Scientist: What surface does the binder cover on this target, a DinB family protein from Bacteroidota?

Colleague: A histidine-rich patch of helices and the loops around it. The structures and outcomes we discuss all come from computation, with no affinity measured.

Scientist: The target sequence is MNLNQACANILAQLTELVNQIHEPDFTKPAETLSRSTIGQHLRHTLEFFICFENGFQQGLVNYDKRAHDKRMESDKFIALSTIDRIRDFVFRLEEKAMRLEVGYDLEREDFITIETTAMRELVYNIEHAVHHMAIMKIGIHEIAPYVNLAPDFGVAASTLRYKEIAFSHAHS

The starting 67-residue minibinder is GKEEIKKVIEEALDMVKKDYELYLQAAALIFSEIGDKKPRIMNLVDRALGSAQSMIATLESILKQLS

Structure prediction before any mutation:
Amino acid sequence: MNLNQACANILAQLTELVNQIHEPDFTKPAETLSRSTIGQHLRHTLEFFICFENGFQQGLVNYDKRAHDKRMESDKFIALSTIDRIRDFVFRLEEKAMRLEVGYDLEREDFITIETTAMRELVYNIEHAVHHMAIMKIGIHEIAPYVNLAPDFGVAASTLRYKEIAFSHAHS
Amino acid sequence: GKEEIKKVIEEALDMVKKDYELYLQAAALIFSEIGDKKPRIMNLVDRALGSAQSMIATLESILKQLS
């Protein structure tokens, strides 16, 4: 429940970014991002979540084989509807056993298959989202400073604060 | 004792945070150059960033536990 809520909060922050940013700035190359765009980093983030959602249905996920839909980086309506789809998936997501295919050796075409769980993959997707949000924040400061971001946008504190509460004891 | 341990961990945390900022810049450059073309390389870059985030989170948790 609380991990699902932590993810939902991150997705809400992405919705707020997309609602605020003007379309020309969404697709504008940012010098601080080496000419990549806010839209490109959002699309990359969302594609991982979609890959996870599809893999959840099959019990097997491979992020190297994720689908690409470039409309997410340029069409704010498609981006928003994709975020809404992911929020619905995460809201209903329950723990279950899954397998993950990983390709660590660039010289090989094969994958190593390891055991994972839906909640471990959710943690991975949260962490992945957070660092691309940190990158987006850098670009927003350059090209769309009128966008108001939550103080914890691109910071993992909300997930860690919840985990820290689980480990903290009121003994004093 | 505990105060010496906290000081060392605080210094390590500061160093990792500065490294993380550099990793973000490097990741943005790599993403711009290869993004969708080399998804396996991009996944390794994303994993490296995740490792740095995890280290920061762990060090911060240790400092809180040592309070």

The first step changes binder Ser32 to Ala. The serine packs against target Ser34 and hydrogen-bonds to its backbone. What happens?

Colleague: Predicted binding is essentially unchanged, so the starting design remains the running best. Alanine keeps the packing without the hydrogen bond, suggesting that bond contributes little.

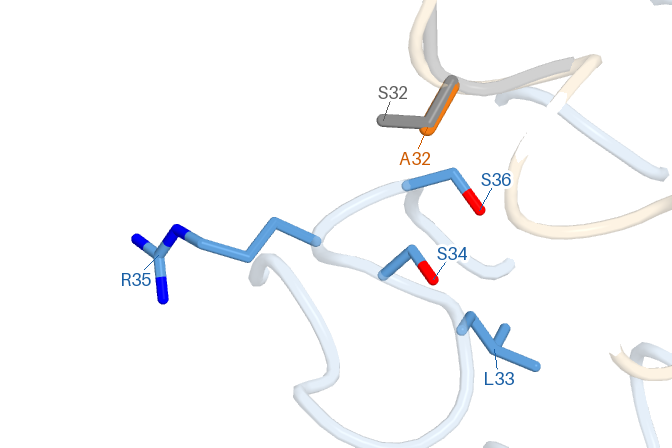
Binder Ser32 to Ala near target Leu33, Ser34 and Arg35, with the old side chain gray, the new one orange and target residues blue. The close-ups each come from a single predicted structure, whose polar contacts are dashed; the text counts only contacts that most of the models share.

Scientist: What about Ala27 to Arg, in the binder's second helix? The alanine just grazes target Ile135.

Colleague: Predicted binding is far weaker, with no reliable pose. A long, charged side chain probably cannot fit beside that hydrophobic residue.

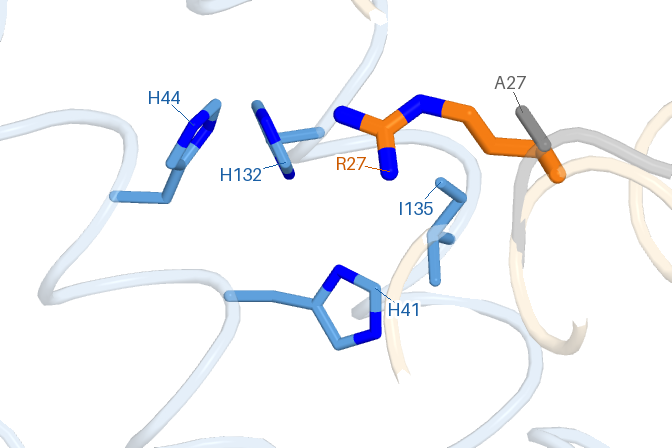
Binder Ala27 to Arg near target His41, His44, His132 and Ile135.

Scientist: And Gly50 to Leu, where a binder loop brushes target His131?

Colleague: The predicted effect is neutral, and the glycine stays. Leucine packs against target Tyr124 and Glu127, so added contact need not bring a gain.

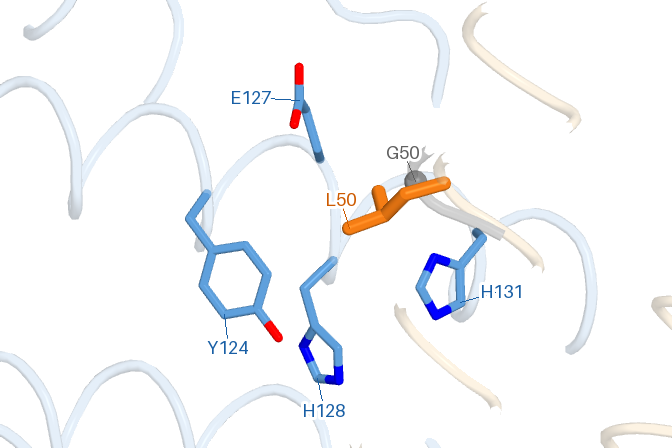
Binder Gly50 to Leu near target Tyr124, Glu127 and His131.

Scientist: The next step pairs Pro39 to Asp with Leu66 to Tyr. The proline, in the binder's third helix, lightly touches target Asp64 and Arg66. The leucine has no stable target contact.

Colleague: The pair is predicted to stabilize the complex, and both substitutions enter the running best. Asp39 packs against the same target residues, forms a salt bridge with Arg66 and hydrogen-bonds to His68, while binder Tyr66 makes no lasting contact. Charge pairing is a plausible reason, but neither substitution is tested alone.

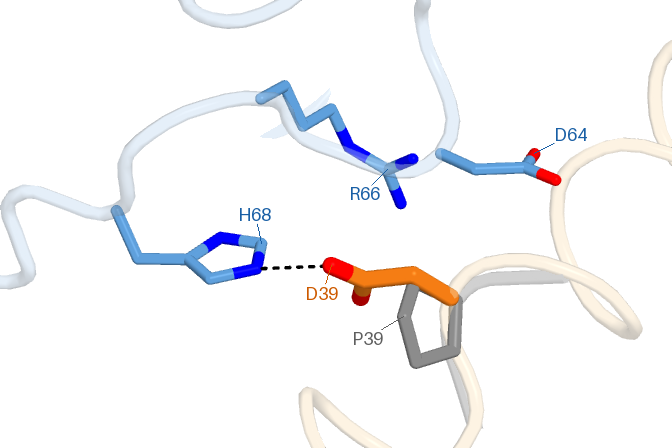
Binder Pro39 to Asp near target Asp64, Arg66 and His68.

Scientist: How about Tyr20 to Phe with Ala28 to Val? The tyrosine, in a binder loop, skims target His131, and the alanine rests on target Leu33.

Colleague: Predicted binding is weaker than for the running best. Phe20 has no consistent contact. Val28 additionally reaches target Ile135, but binder Leu24 loses target Ala134, and binder Gln53 loses target Glu127 and Val130. Valine may nudge the helix, though either substitution could be responsible.

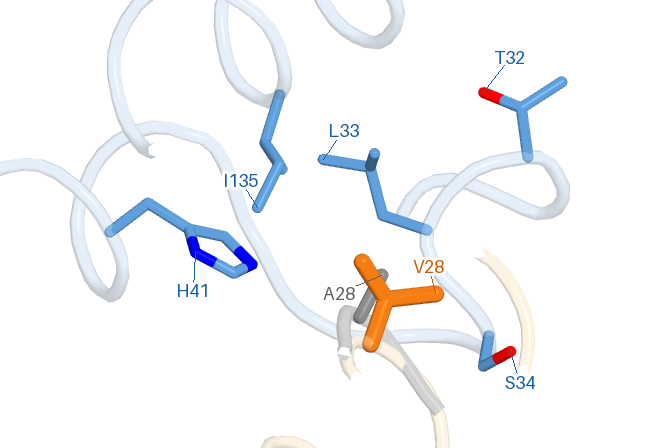
Binder Ala28 to Val near target Leu33 and Ile135.

Scientist: Take Arg40 to Lys with Leu44 to Lys. Binder Arg40 forms a salt bridge with target Asp64, packs against Gly103 and Leu106, and hydrogen-bonds to the backbone of Asp105, Arg108 and Asp110. Binder Leu44 also leans on Leu106.

Colleague: The predicted effect is negative. Lys40 keeps much of that network but loses the salt bridge and the Asp110 bond. Lys44 retains its packing and bonds to the target's Gly103 backbone. Arginine's branched tip may bridge these loops better, although the second lysine could share the blame.

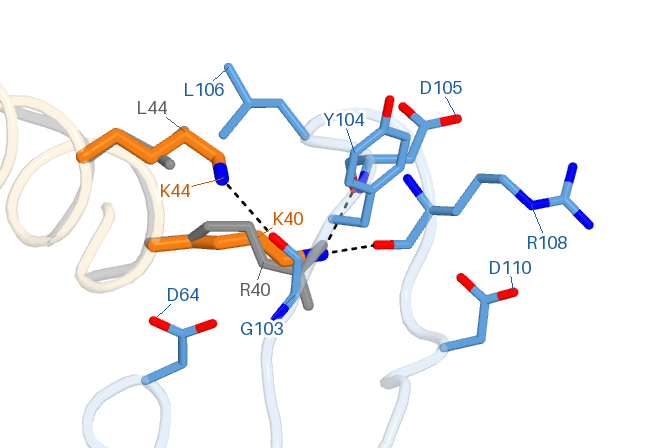
Binder Arg40 to Lys and Leu44 to Lys near target Asp64, Gly103, Leu106 and Asp110.

Scientist: What does Tyr20 to Leu do alone, given the tyrosine's faint contact with target His131?

Colleague: It is predicted to destabilize the complex greatly, leaving no credible pose. So slight a contact does not explain that.

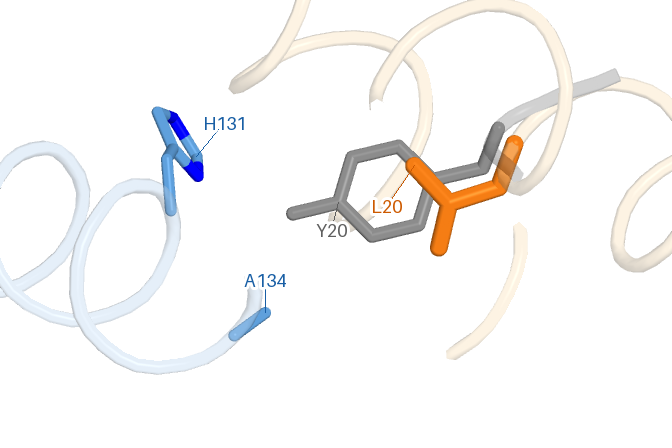
Binder Tyr20 to Leu near target His131 and Ala134.

Scientist: Consider Leu24 to Trp with Ala28 to Glu. The leucine lies against target Ala134 and Ile135, and the alanine against target Leu33.

Colleague: Predicted binding is much weaker, and no dependable arrangement emerges. Tryptophan's bulk or glutamate's charge could each disrupt this hydrophobic patch.

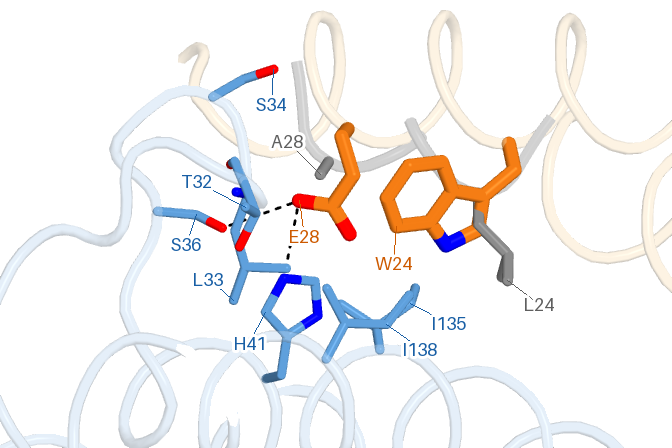
Binder Leu24 to Trp and Ala28 to Glu near target Leu33, Ile135 and Ile138.

Scientist: And Ser54 to Ala, in the binder's fourth helix? The serine only grazes target Glu127.

Colleague: The predicted effect is negative. Alanine has no persistent contact, while binder Asp36 gains a hydrogen bond to target His68. The contacts offer no clear explanation.

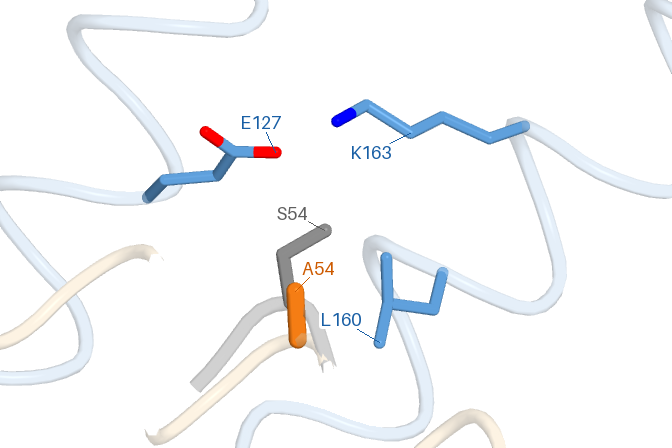
Binder Ser54 to Ala near target Glu127, Leu160 and Lys163.

Scientist: What about Arg40 to Leu with Arg47 to Lys? Binder Arg40 links target Asp64 to the loop around Leu106, whereas binder Arg47 brushes target Val102 and Tyr124.

Colleague: Together they are predicted to destabilize the complex. The pose shifts, Leu40 touches only target Leu106, and Lys47 has no stable partner. Binder Asp39 and Asn43 also lose their polar links to target Arg66. Removing Arg40's network is a likely cause, though it is not isolated.

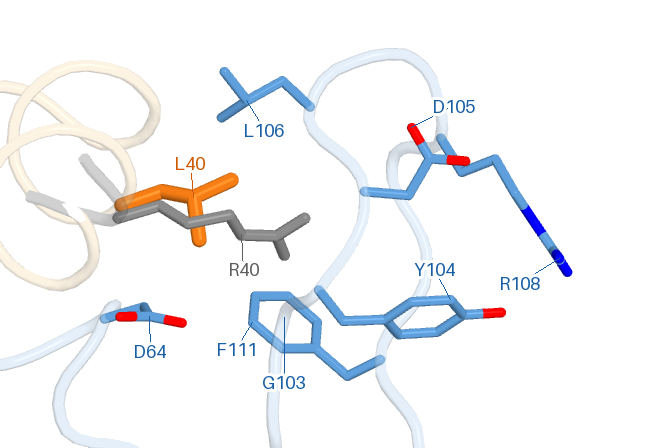
Binder Arg40 to Leu near target Asp64, Asp105, Leu106 and Arg108.

Scientist: Suppose the step is Leu24 to Pro with Arg40 to Met, altering both the packing on target Ala134 and Ile135 and that polar network.

Colleague: The predicted effect is strongly negative, with no trustworthy pose. Proline can break a helix, and methionine cannot form a salt bridge, so either could matter.

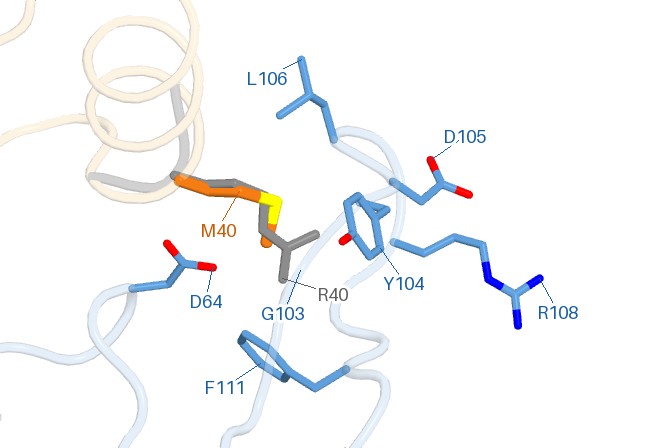
Binder Arg40 to Met near target Asp64, Asp105, Leu106 and Arg108.

Scientist: Then Leu24 to Pro by itself, at that same contact with target Ala134 and Ile135?

Colleague: Predicted binding is again far weaker, without a convincing pose, so proline alone is enough. It probably distorts the binder's second helix while removing leucine's packing.

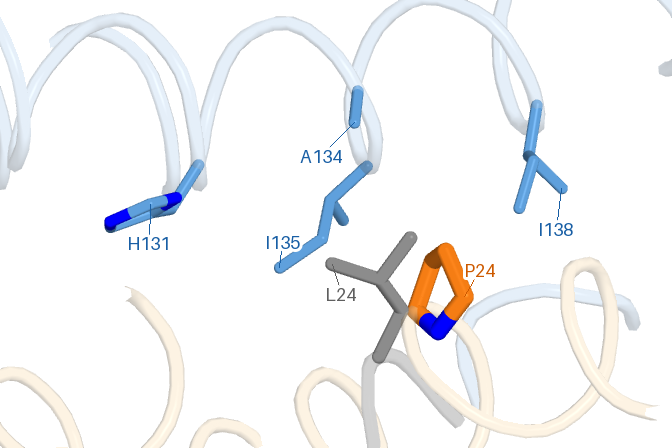
Binder Leu24 to Pro near target Ala134 and Ile135.

Scientist: How does Leu49 to Ser fare? This binder loop residue packs against target His131.

Colleague: It is predicted to destabilize the complex. Serine still touches His131, but binder Asp46 loses its hydrogen bond to that histidine, despite small gains elsewhere. Leucine may cover the ring better.

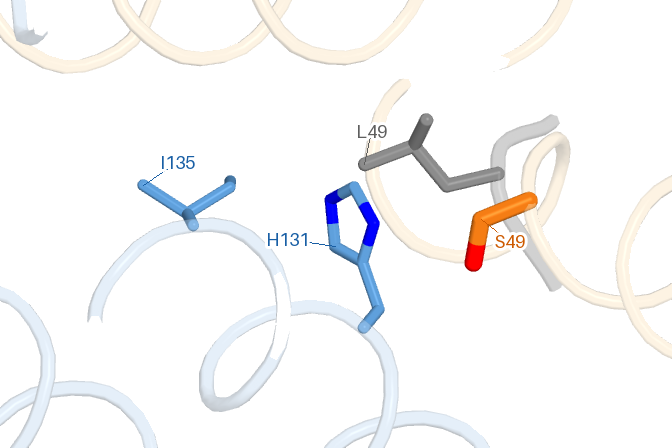
Binder Leu49 to Ser near target His131 and Ile135.

Scientist: Now Tyr20 to Phe with Phe31 to Thr. The tyrosine skims target His131, while binder Phe31 nestles among target Ser36, Gln40, His41 and His44.

Colleague: Predicted binding is much weaker, and the pose becomes unreliable. Threonine probably cannot fill the ring's space. The earlier design with Phe20 keeps a pose, which points toward Thr31 without proving it.

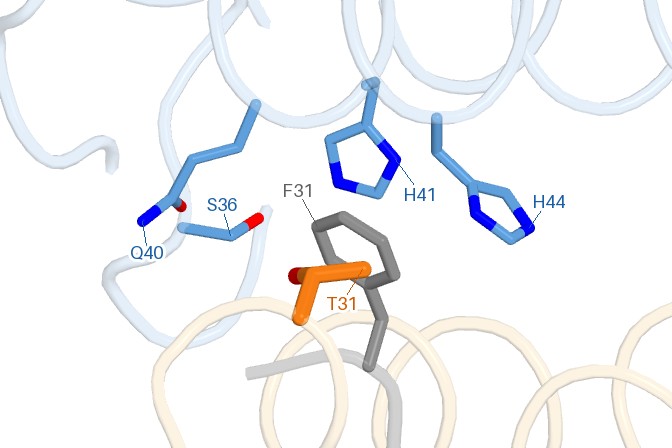
Binder Phe31 to Thr near target Ser36, Gln40, His41 and His44.

Scientist: And Tyr20 to Pro, replacing that same light touch on target His131?

Colleague: Predicted binding is far stronger, and this becomes the running best. Pro20 itself has no steady contact. Elsewhere, binder Lys2 gains a salt bridge with target Glu107, and binder Gln65 bonds to the backbone of target Tyr104 and Leu106. Some contacts disappear, including binder Asp46's bond to target His131. Proline may reshape its loop and reposition the helices in a way leucine does not, but that is an inference.

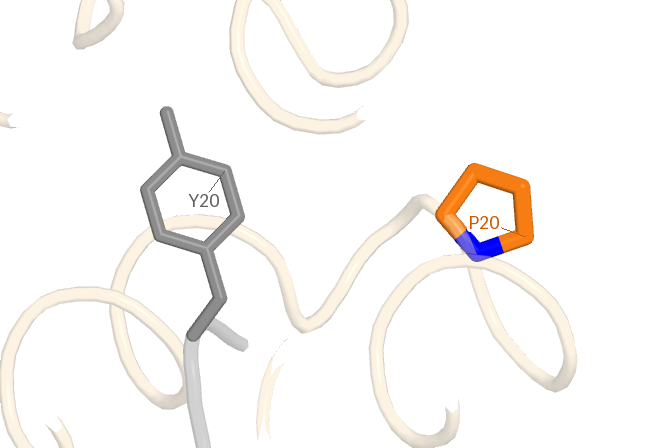
Binder Tyr20 to Pro, with the old binder overlaid on the new pose and no target residue near enough to draw.

Scientist: What about Gln25 to Met? This binder glutamine lightly touches target Thr32, Ser34 and Ile138.

Colleague: Predicted binding is about the same, so the glutamine stays. Methionine packs against Thr32, and binder Asp46 gains contact with target Phe48, apparently to little benefit.

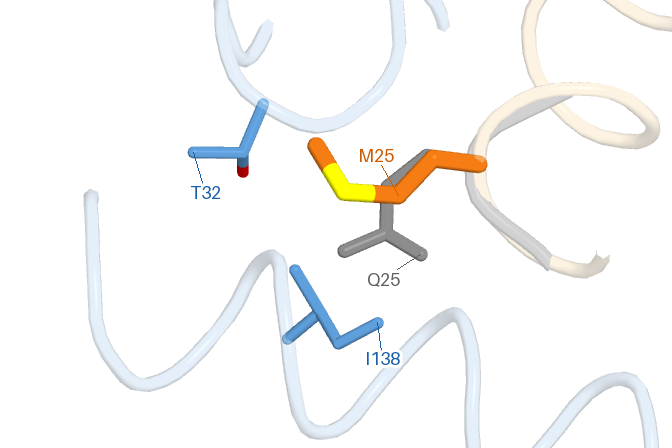
Binder Gln25 to Met near target Thr32 and Ile138.

Scientist: Which design is best overall?

Colleague: The one carrying Tyr20 to Pro, Pro39 to Asp and Leu66 to Tyr. Its modelled interface is confident, and predicted binding is far stronger than at the start. Its sequence is GKEEIKKVIEEALDMVKKDPELYLQAAALIFSEIGDKKDRIMNLVDRALGSAQSMIATLESILKQYS

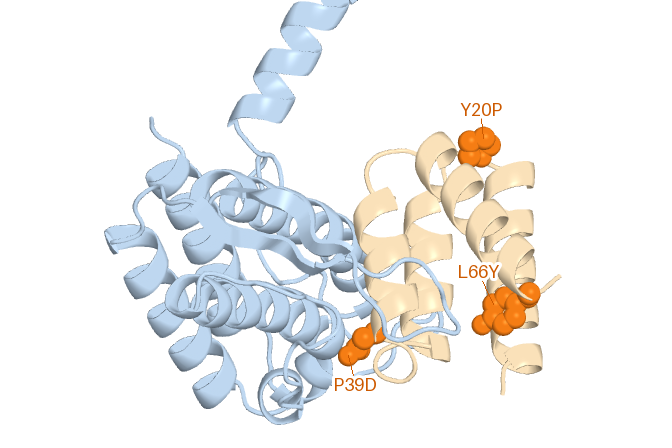
The final complex, with the target pale blue, the binder pale orange and side chains that differ from the start as orange spheres.

Scientist: So what does this target want from a binder?

Colleague: The predictions favor a hydrophobic face on the binder's second helix: Leu24 against target Ile135, small alanines at 27 and 28, and Phe31 beside target His41 and His44. The third helix supplies polar partners, with Asp39 and Asn43 engaging target Arg66, and Arg40 linking target Asp64 to the loop around Leu106. Binder Asp46 bonds to target His44, His128 and His132, though it is never varied. Binder Pro20, Leu49 and Ser54 are also favored.

The predictions argue against arginine at binder position 27, proline at 24, leucine at 20, serine at 49 and alanine at 54. With less certainty, since these substitutions come in pairs, they also disfavor replacing Arg40, shrinking Phe31, or adding bulk or charge at 24 and 28.